The target is the phage gp6-like head-tail connector protein from Erythrobacteraceae.

Target sequence: MPPDLSGQPLGELKQWLAISTTGEDALLIRLLDTAWQVCLQFTGLSATGWSDLDEALRHGIVRFAAHQYRERDADGGHLPTSIAALWRPYRMVRL

Starting minibinder sequence: SNIFKKDIIKSVKKEIKFVKKNEKRLSKILSKKEIKIVLAILELELIDEEAVEKILKENPRARRVYKKYMKFSLENIDDIDKLN

Backbone model:
């Protein structure tokens, strides 16, 4: 079950994108949900709450959602290298 | 699954370059021996991710060193992105 992405995660994404309005909230939440699912698939972690994720995982989710927001032609299956770098250690280290 | 294999390999190669280019900055938090441990882990990661997992599970010093590197990497992630 996905966490509630409409609270703190949406706030963090909007802050990253410098968006101050609510007109795109539904789109941003869908992008966060996609990024969340990709993160779990990439790392193999079980679902958990947003506040329970390590900072590198949260930062990567926000950056990936922001990347997709900025790039209309983005390939959803291809990760930017920096996001893979943030998430990759969690495939091997259960901190 | 292997759908991320290319992404994983590309990120490890970039991080190896990042560590080699930034040894001076890393030396503020890791000894020269510890930086070599980070590089050895990253190079092994290219060929055997499970071996790395076992090392990190069984060796508290390697795990501690790698965690320090992970924090440094997070703080400098934009620099890693710019290598290429």
């Amino acid at each position: 079950m996905p966490p509630d992405l409409s609270g703190q995660p949406l706030g963090e994404l909007k802050q990253w994108l410098a968006i101050s309005t609510t007109g795109e909230d539904a789109l941003l939440i869908r992008l966060l949900d996609t990024a969340w699912q990709v993160c779990l698939q990439f790392t193999g972690l079980s679902a958990t709450g947003w506040s329970d994720l390590d900072e590198a995982l949260r930062h990567g989710i926000v950056r990936f959602a922001a990347h997709q927001y900025r790039e209309r032609d983005a390939d959803g299956g291809h990760l930017p290298t920096s996001i893979a770098a943030l998430w990759r250690p969690y495939r091997m280290v259960r901190l | 699954s292997n759908i991320f294999k290319k992404d994983i390999i590309k990120s490890v190669k970039k991080e190896i370059k990042f560590v080699k280019k930034n040894e001076k900055r890393l030396s503020k938090i890791l000894s020269k021996k510890e930086i070599k441990i980070v590089l050895a882990i990253l190079e092994l990661e290219l060929i055997d991710e499970e071996a790395v997992e076992k090392i990190l599970k069984e060796n508290p010093r390697a795990r501690r060193v790698y965690k320090k590197y992970m924090k440094f990497s997070l703080e400098n992630i934009d620099d890693i992105d710019k290598l290429n």

All structures and binding outcomes described here were computed rather than measured.

## Mutant 1: Phe4Val/Leu56Phe

Phe4Val/Leu56Phe was predicted to be severely damaging, so the starting design remained the current lead. Phe4, on binder helix 1, had rested against target Val38, Gln41 and Phe42, while binder Leu56, on helix 3, met target Val93. The mutant could not be placed reliably on the target. Valine may have been too small to replace the ring, or phenylalanine too bulky at position 56.

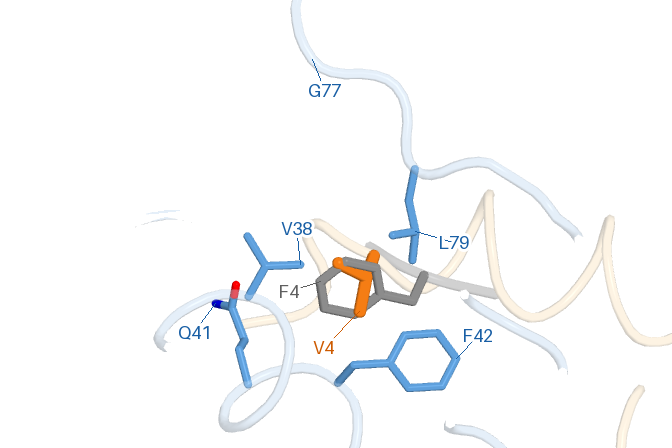
Phe4Val beside target Val38, Gln41 and Phe42, with the old side chain in gray, the new one in orange and target residues in blue. The close-ups each come from a single predicted structure, whose polar contacts are dashed; some don't hold up in repeat predictions, and the text doesn't count them.

## Mutant 2: Ile8Val/Glu45Trp

Ile8Val/Glu45Trp was predicted to be tolerated, but offered no advantage and was not kept. Binder Val8 reached the same target residues as isoleucine: Phe42, Arg88 and Arg91. On binder helix 2, Trp45 gave up the glutamate's salt bridge to target Arg88 but still lay against Arg88 and Met92, and added Pro89. The broader packing may have compensated for the lost charge pair.

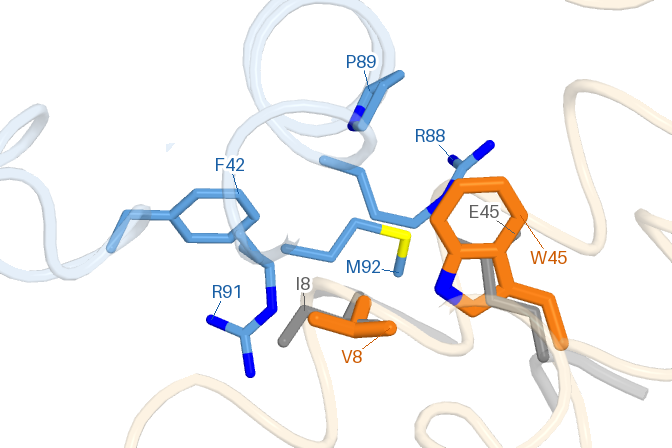
Ile8Val/Glu45Trp with target Phe42, Arg88, Pro89, Arg91 and Met92.

## Mutant 3: Asp7Leu/Glu53Val/Ile77Tyr

Asp7Leu/Glu53Val/Ile77Tyr gave a large predicted loss and was set aside. In the current lead, binder Asp7 touched target Leu79, binder Glu53 touched target Met92, and binder Ile77, on helix 4, sat against target Ser82 and Leu86. Replacing acids with nonpolar residues beside leucine and methionine is chemically plausible, but no dependable complex emerged to show which edit did the harm.

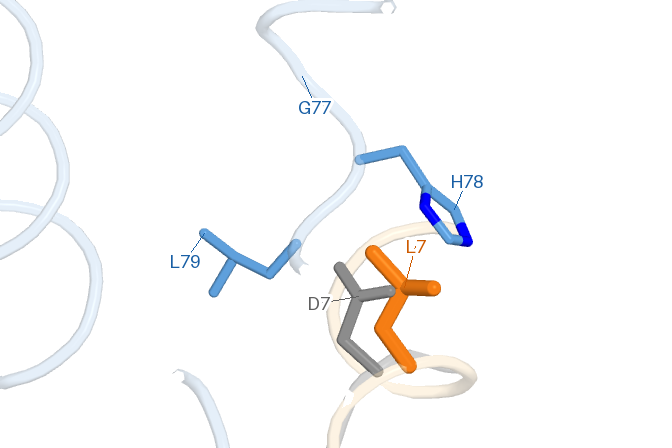
Asp7Leu laid onto the current lead's pose, near target Gly77, His78 and Leu79.

## Mutant 4: Ser11Asp/Glu49Gln

The Ser11Asp/Glu49Gln mutant was predicted to bind worse, and the current lead stood. Binder Asp11 replaced serine's hydrogen bond to target Arg88 with a salt bridge, but lost contact with target Ala84. On binder helix 3, Glu49 had paired with target Arg91 and leaned on Met92, whereas neutral Gln49 only grazed Arg91. Binder Glu53 took over that salt bridge, apparently without making up for the losses.

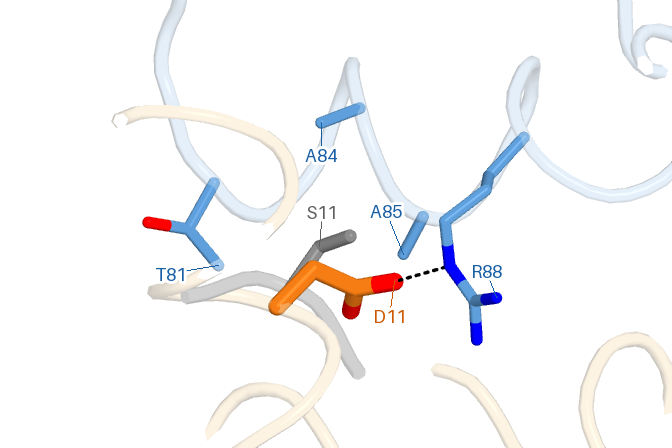
Ser11Asp among target Thr81, Ala84, Ala85 and Arg88.

## Mutant 5: Asp7Asn/Lys14Phe

Asp7Asn/Lys14Phe was computed to be strongly unfavorable and was dropped. Both edits removed charges from binder helix 1, where Asp7 had contacted target Leu79 and Lys14 had lain along target Thr81. The mutant's placement was too uncertain to interpret. Asp7 was also replaced in mutant 3, which hints that it mattered, although it was never changed alone.

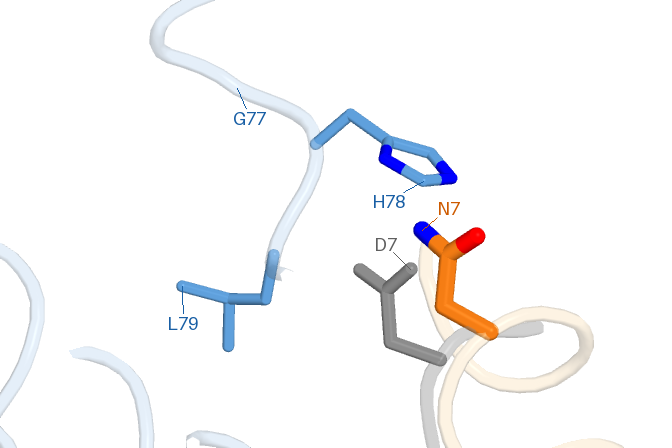
Asp7Asn overlaid on the current lead's pose, beside target Gly77, His78 and Leu79.

## Mutant 6: Leu42Trp/Leu74Tyr

Leu42Trp/Leu74Tyr left predicted binding about the same and was not adopted. Binder Trp42, like the leucine before it, only brushed target Arg88. On binder helix 4, Tyr74 kept the contacts with target Glu55, Ala56, His59 and Leu86 and added a hydrogen bond to Glu55. This patch appeared to have room for an aromatic ring. Elsewhere, binder Tyr66 lost its hydrogen bond to target Arg88.

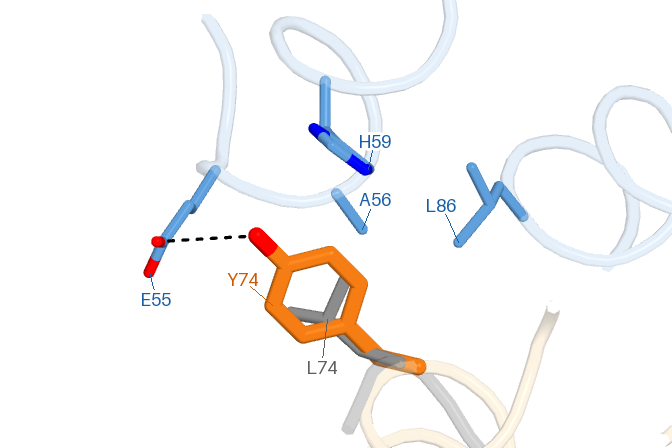
Leu74Tyr against target Glu55, Ala56, His59 and Leu86.

## Mutant 7: Phe4Ser/Asp78Tyr

With Phe4Ser/Asp78Tyr, the design was predicted to bind far worse, and neither edit was kept. No trustworthy binding arrangement was found. The edits removed the binder ring that covered target Val38, Gln41 and Phe42, along with the helix 4 acid that paired with target Arg63. As in mutant 1, a small residue at binder position 4 may have left that patch uncovered, though the missing salt bridge could also have mattered.

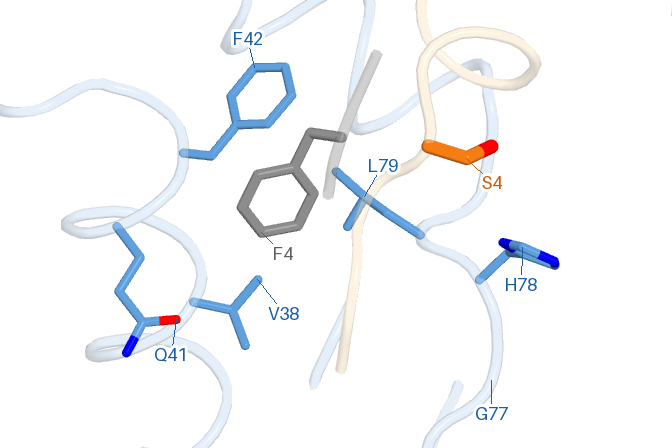
Phe4Ser near target Val38, Gln41, Phe42 and Leu79.

## Mutant 8: Val52Leu/Leu74Phe

Val52Leu/Leu74Phe was predicted to be advantageous and became the current lead. Leu52, on binder helix 3, met target Met92 just as valine had. Binder Phe74 occupied the site formed by target Glu55, Ala56, His59 and Leu86, perhaps filling it more fully than leucine, although the similar tyrosine in mutant 6 came with no net gain.

Contacts along binder helix 1 also changed: Ser11 gained hydrogen bonds to the backbone of target Thr81 and Ala85, and binder Lys14 bonded to target Thr81. Neither edit could be credited alone.

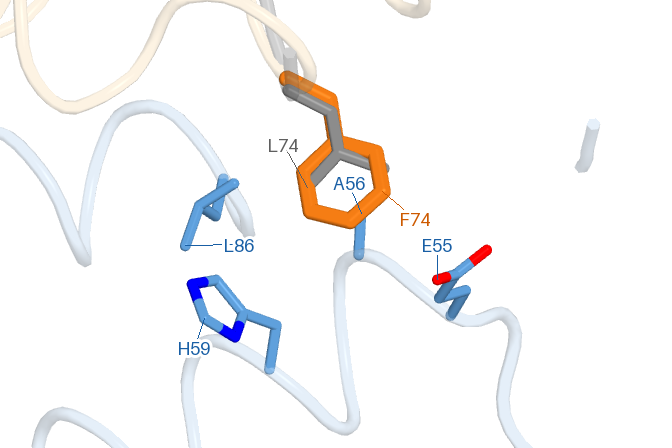
Leu74Phe among target Glu55, Ala56, His59 and Leu86.

## Mutant 9: Glu15Asp/Met70His

Glu15Asp/Met70His brought a predicted gain, and both edits were carried forward. On binder helix 1, the shorter Asp15 preserved the salt bridge to target Arg88. His70, on binder helix 4, retained methionine's packing against target Pro89 and Leu95 and added a hydrogen bond to the backbone of target Leu86. Histidine offers both a flat surface and a hydrogen bond donor, a plausible source of the improvement, though Asp15 may have contributed.

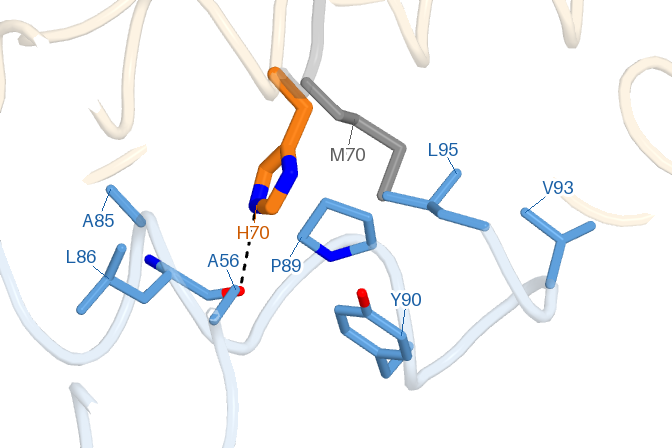
Met70His with target Leu86, Pro89, Tyr90 and Leu95.

## Mutant 10: Lys10His/Val12Tyr/His70Met

Lys10His/Val12Tyr/His70Met was computed to be highly unfavorable and went no further. Binder Lys10 had touched target Thr81, and binder Val12 had sat against target Arg88. Returning to methionine removed the donor that bonded to the backbone of target Leu86. Since earlier leads docked with Met70, the absence of a credible complex here suggests that the helix 1 edits played a part.

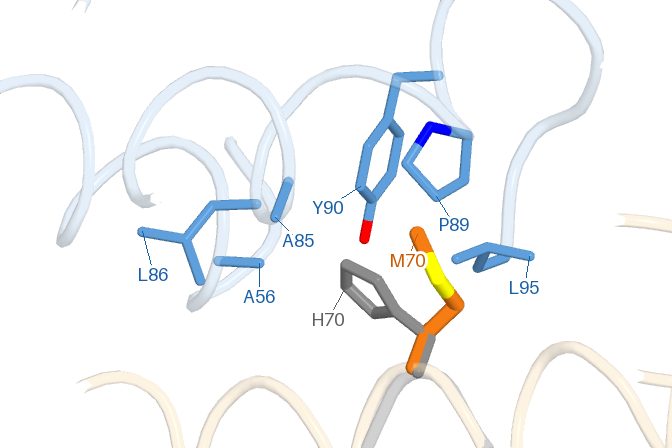
His70Met laid onto the current lead's pose, near target Leu86, Pro89 and Leu95.

## Mutant 11: His70Val/Asp78Arg

His70Val/Asp78Arg produced a predicted loss and was not retained. Binder Val70 still touched target Pro89 and Leu95, but its side chain could not bond to the Leu86 backbone. Reversing the charge at binder position 78 removed the salt bridge to target Arg63 and left the new arginine skimming target Trp16. Each edit thus cost a polar interaction, and either could explain the decline.

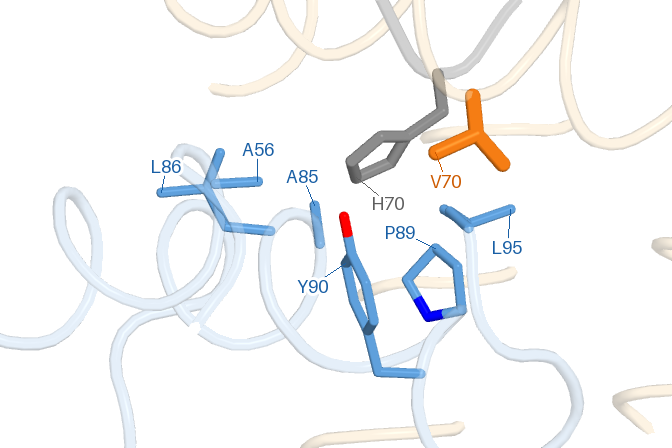
His70Val beside target Leu86, Pro89 and Leu95.

## Mutant 12: Val12Tyr/Glu45Tyr

Val12Tyr/Glu45Tyr was predicted to be very damaging, leaving the current lead in place. Binder Tyr12 formed a hydrogen bond to target Arg88, but binder Tyr45 lost both the salt bridge and the packing with that arginine, keeping only target Met92. Binder Ile8 also came away from Arg88, and binder Ser11 lost its bonds to the target backbone. Losing Glu45 had been tolerated in mutant 2, so crowding by Tyr12, also present in mutant 10, is a reasonable suspicion.

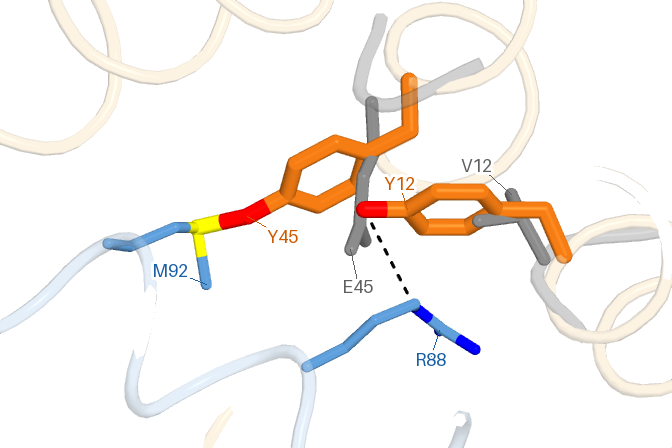
Val12Tyr/Glu45Tyr around target Arg88 and Met92.

## Mutant 13: Phe4Tyr/Glu49Leu/Ile77Lys

The Phe4Tyr/Glu49Leu/Ile77Lys mutant was predicted to bind much worse and was discarded. Binder Tyr4 kept phenylalanine's contacts and added a hydrogen bond to target Gln41, so the other edits seemed likelier causes. Binder Leu49 stayed on target Met92 but could not pair with Arg91, echoing mutant 4. Binder Lys77 lost target Ser82 and scarcely reached Ala85, and its positive charge may have been poorly suited to the region around target Arg63.

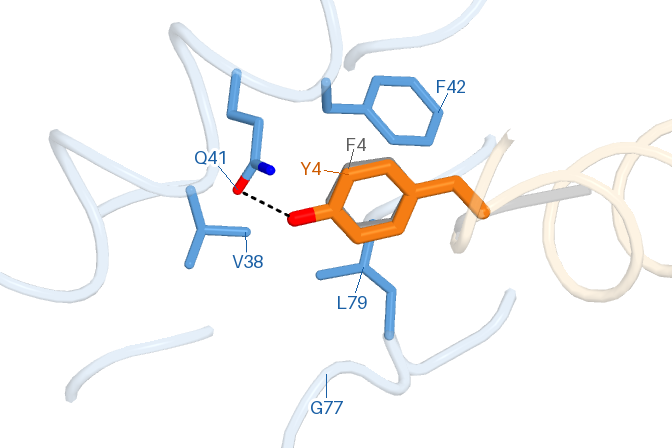
Phe4Tyr against target Val38, Gln41 and Phe42.

## Mutant 14: Ser11Asp/Leu56Asp

For Ser11Asp/Leu56Asp the predicted loss was large, and the current lead was unchanged. The model gave no convincing placement. Binder Ser11 had hydrogen bonded to target Arg88 and to the backbone of Thr81 and Ala85, and a charged aspartate cannot donate such bonds as a hydroxyl can. Binder Leu56 had covered target Met92 and Val93, a nonpolar surface where burying a charge would probably be costly.

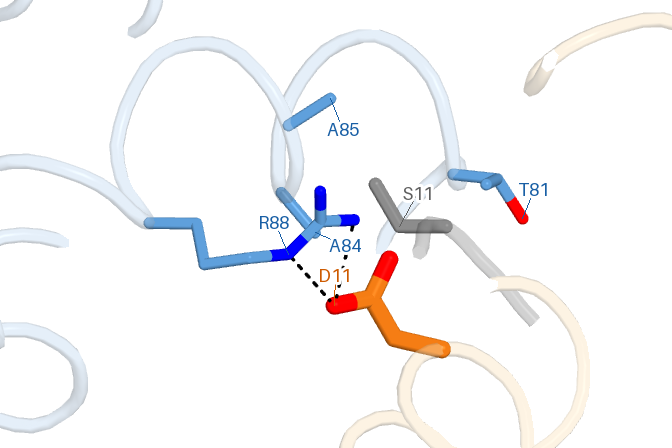
Ser11Asp near target Thr81, Ala84, Ala85 and Arg88.

## Mutant 15: Ser11Val/Leu42Trp

Ser11Val/Leu42Trp was computed to be very unfavorable and was not kept. Binder Val11 touched target Thr81, Ala84, Ala85 and Arg88 but made none of serine's hydrogen bonds, and its helix 1 neighbors Asp7, Ile8 and Lys14 also lost interactions. Binder Trp42 now rested on target Arg88. Because Leu42Trp had been tolerated in mutant 6, replacing the small polar serine was the more probable cause.

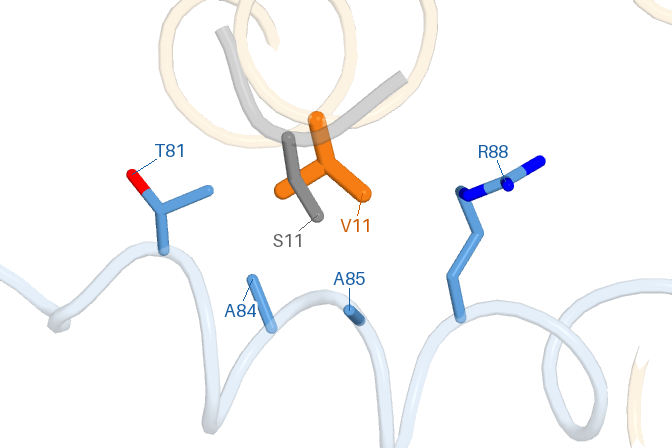
Ser11Val with target Thr81, Ala84, Ala85 and Arg88.

## Mutant 16: Ile3Arg/Phe74Leu/Ile77Glu

Ile3Arg/Phe74Leu/Ile77Glu was predicted to be roughly neutral and did not replace the current lead. Binder Leu74 held target His59 and Leu86 but no longer reached Glu55 or Ala56. Arg3, on binder helix 1, bonded to target Gln41. Binder Glu77 hydrogen bonded to target His59 and took over the salt bridge to target Arg63 from binder Asp78. These polar gains may have offset the reduced packing.

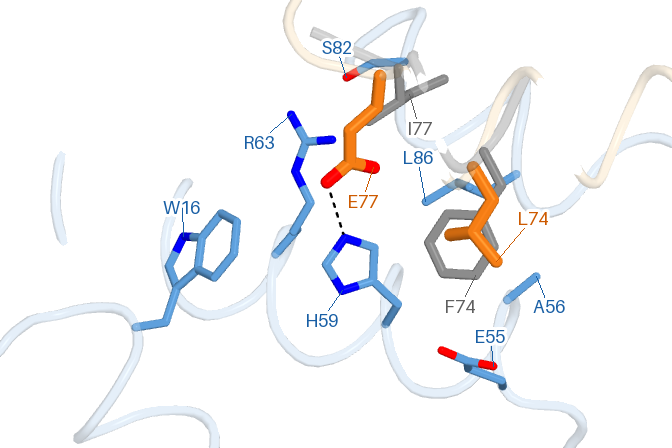
Phe74Leu/Ile77Glu among target Glu55, Ala56, His59, Arg63 and Leu86.

## Mutant 17: Val12Ile/Glu43Ala/Leu52Val

The Val12Ile/Glu43Ala/Leu52Val mutant was predicted to bind better and became the current lead. Binder Ile12 stayed against target Arg88 with slightly more nonpolar surface, and the restored binder Val52 still met target Met92. Position 43, on binder helix 2, had no lasting target contact before or after.

Binder Tyr66 and the backbone of binder Ser11 gained hydrogen bonds to target Arg88, while some contacts with target Leu79 and Thr81 disappeared. The binder may have settled more snugly around the arginine, but the contacts did not single out an edit.

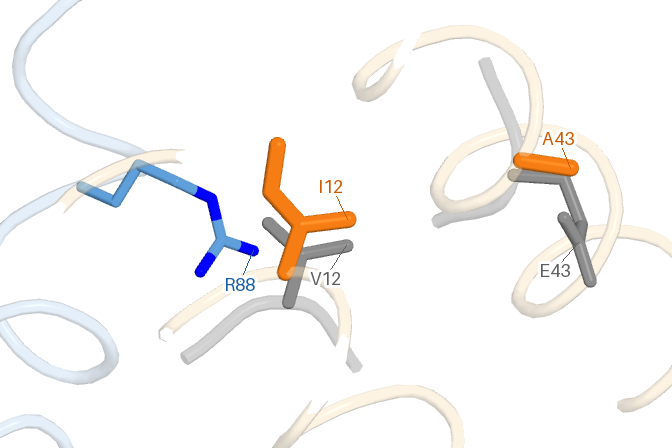
Val12Ile/Glu43Ala shown with target Arg88.

## Mutant 18: Asp15Thr/Val52Leu/Phe74Leu

Asp15Thr/Val52Leu/Phe74Leu led to a steep predicted loss and was set aside. Both leucines kept the target partners of the residues they replaced. Binder Thr15, however, made only a hydrogen bond to target Arg88 in place of a salt bridge, and binder Tyr66 and the Ser11 backbone lost their bonds to that arginine. Each leucine had appeared in an earlier lead, making the missing charge the likeliest explanation.

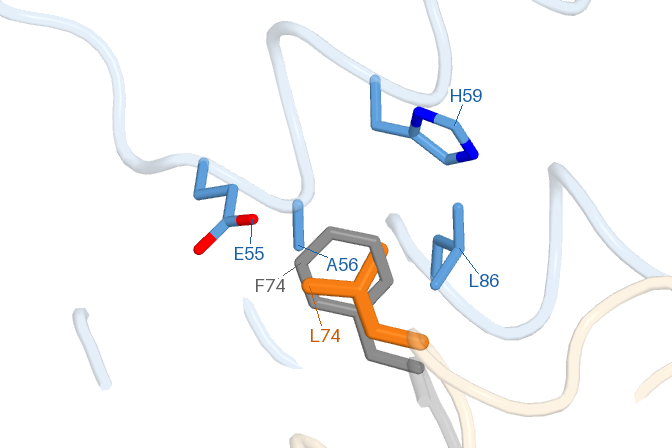
Phe74Leu beside target Glu55, Ala56, His59 and Leu86.

## Mutant 19: Phe4Leu/Ser11Trp/Asp15Trp

Phe4Leu/Ser11Trp/Asp15Trp was predicted to be severely damaging and was not adopted. Binder Leu4 made no stable target contact. The tryptophans spread over target Thr81, Ala84 and nearby residues, but sacrificed the hydrogen bonds and salt bridge that serine and aspartate had made to target Arg88. Binder Ile8 also lost target Phe42, Arg88 and Arg91, suggesting that the large rings had pushed helix 1 out of position.

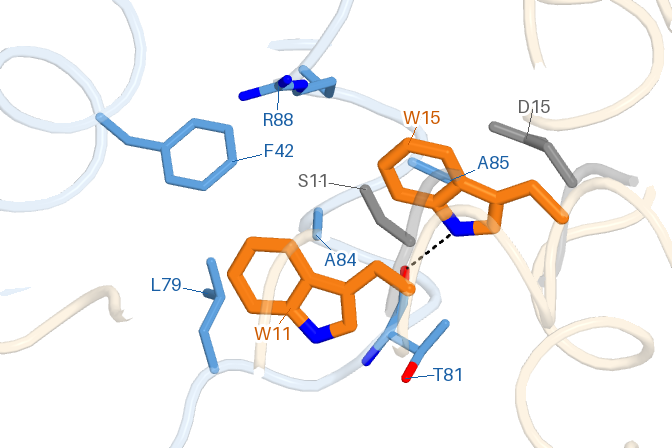
Ser11Trp/Asp15Trp with target Phe42, Leu79, Thr81, Ala84, Ala85 and Arg88.

## The resulting design

Mutant 17 was the best design overall and was predicted to bind far better than the start, with a confidently modelled interface. Its net edits were Val12Ile/Glu15Asp/Glu43Ala/Met70His/Leu74Phe.

Final sequence: SNIFKKDIIKSIKKDIKFVKKNEKRLSKILSKKEIKIVLAILALELIDEEAVEKILKENPRARRVYKKYHKFSFENIDDIDKLN

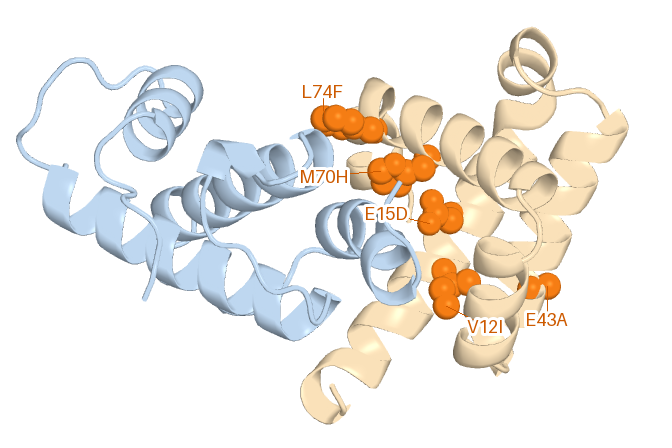
The whole final complex, with the target in pale blue, the binder in pale orange and side chains that differ from the start as orange spheres.

## What the predictions favored

Because edits always came in combination, these preferences are inferences. The predictions favored surrounding target Arg88 with a small hydroxyl at binder position 11, compact aliphatic residues at 8 and 12, and an acid at 15. Binder Glu45 and Tyr66 joined this network, though tryptophan was tolerated at 45. They also favored an aromatic binder residue 4 over target Val38, Gln41 and Phe42, an acidic residue 49 facing target Arg91, and aliphatic residues 52 and 56 along target Met92 and Val93.

On binder helix 4, the preferred arrangement was histidine at 70 bonding to the backbone of target Leu86, phenylalanine at 74 against target His59 and Leu86, and an acid at 78, or possibly 77, for target Arg63. The binder changes to avoid were those that accompanied predicted losses: shrinking Phe4, replacing Ser11 or Asp7, putting tyrosine at 12 or a charge at 56, and removing the acid at 15, 49 or 78.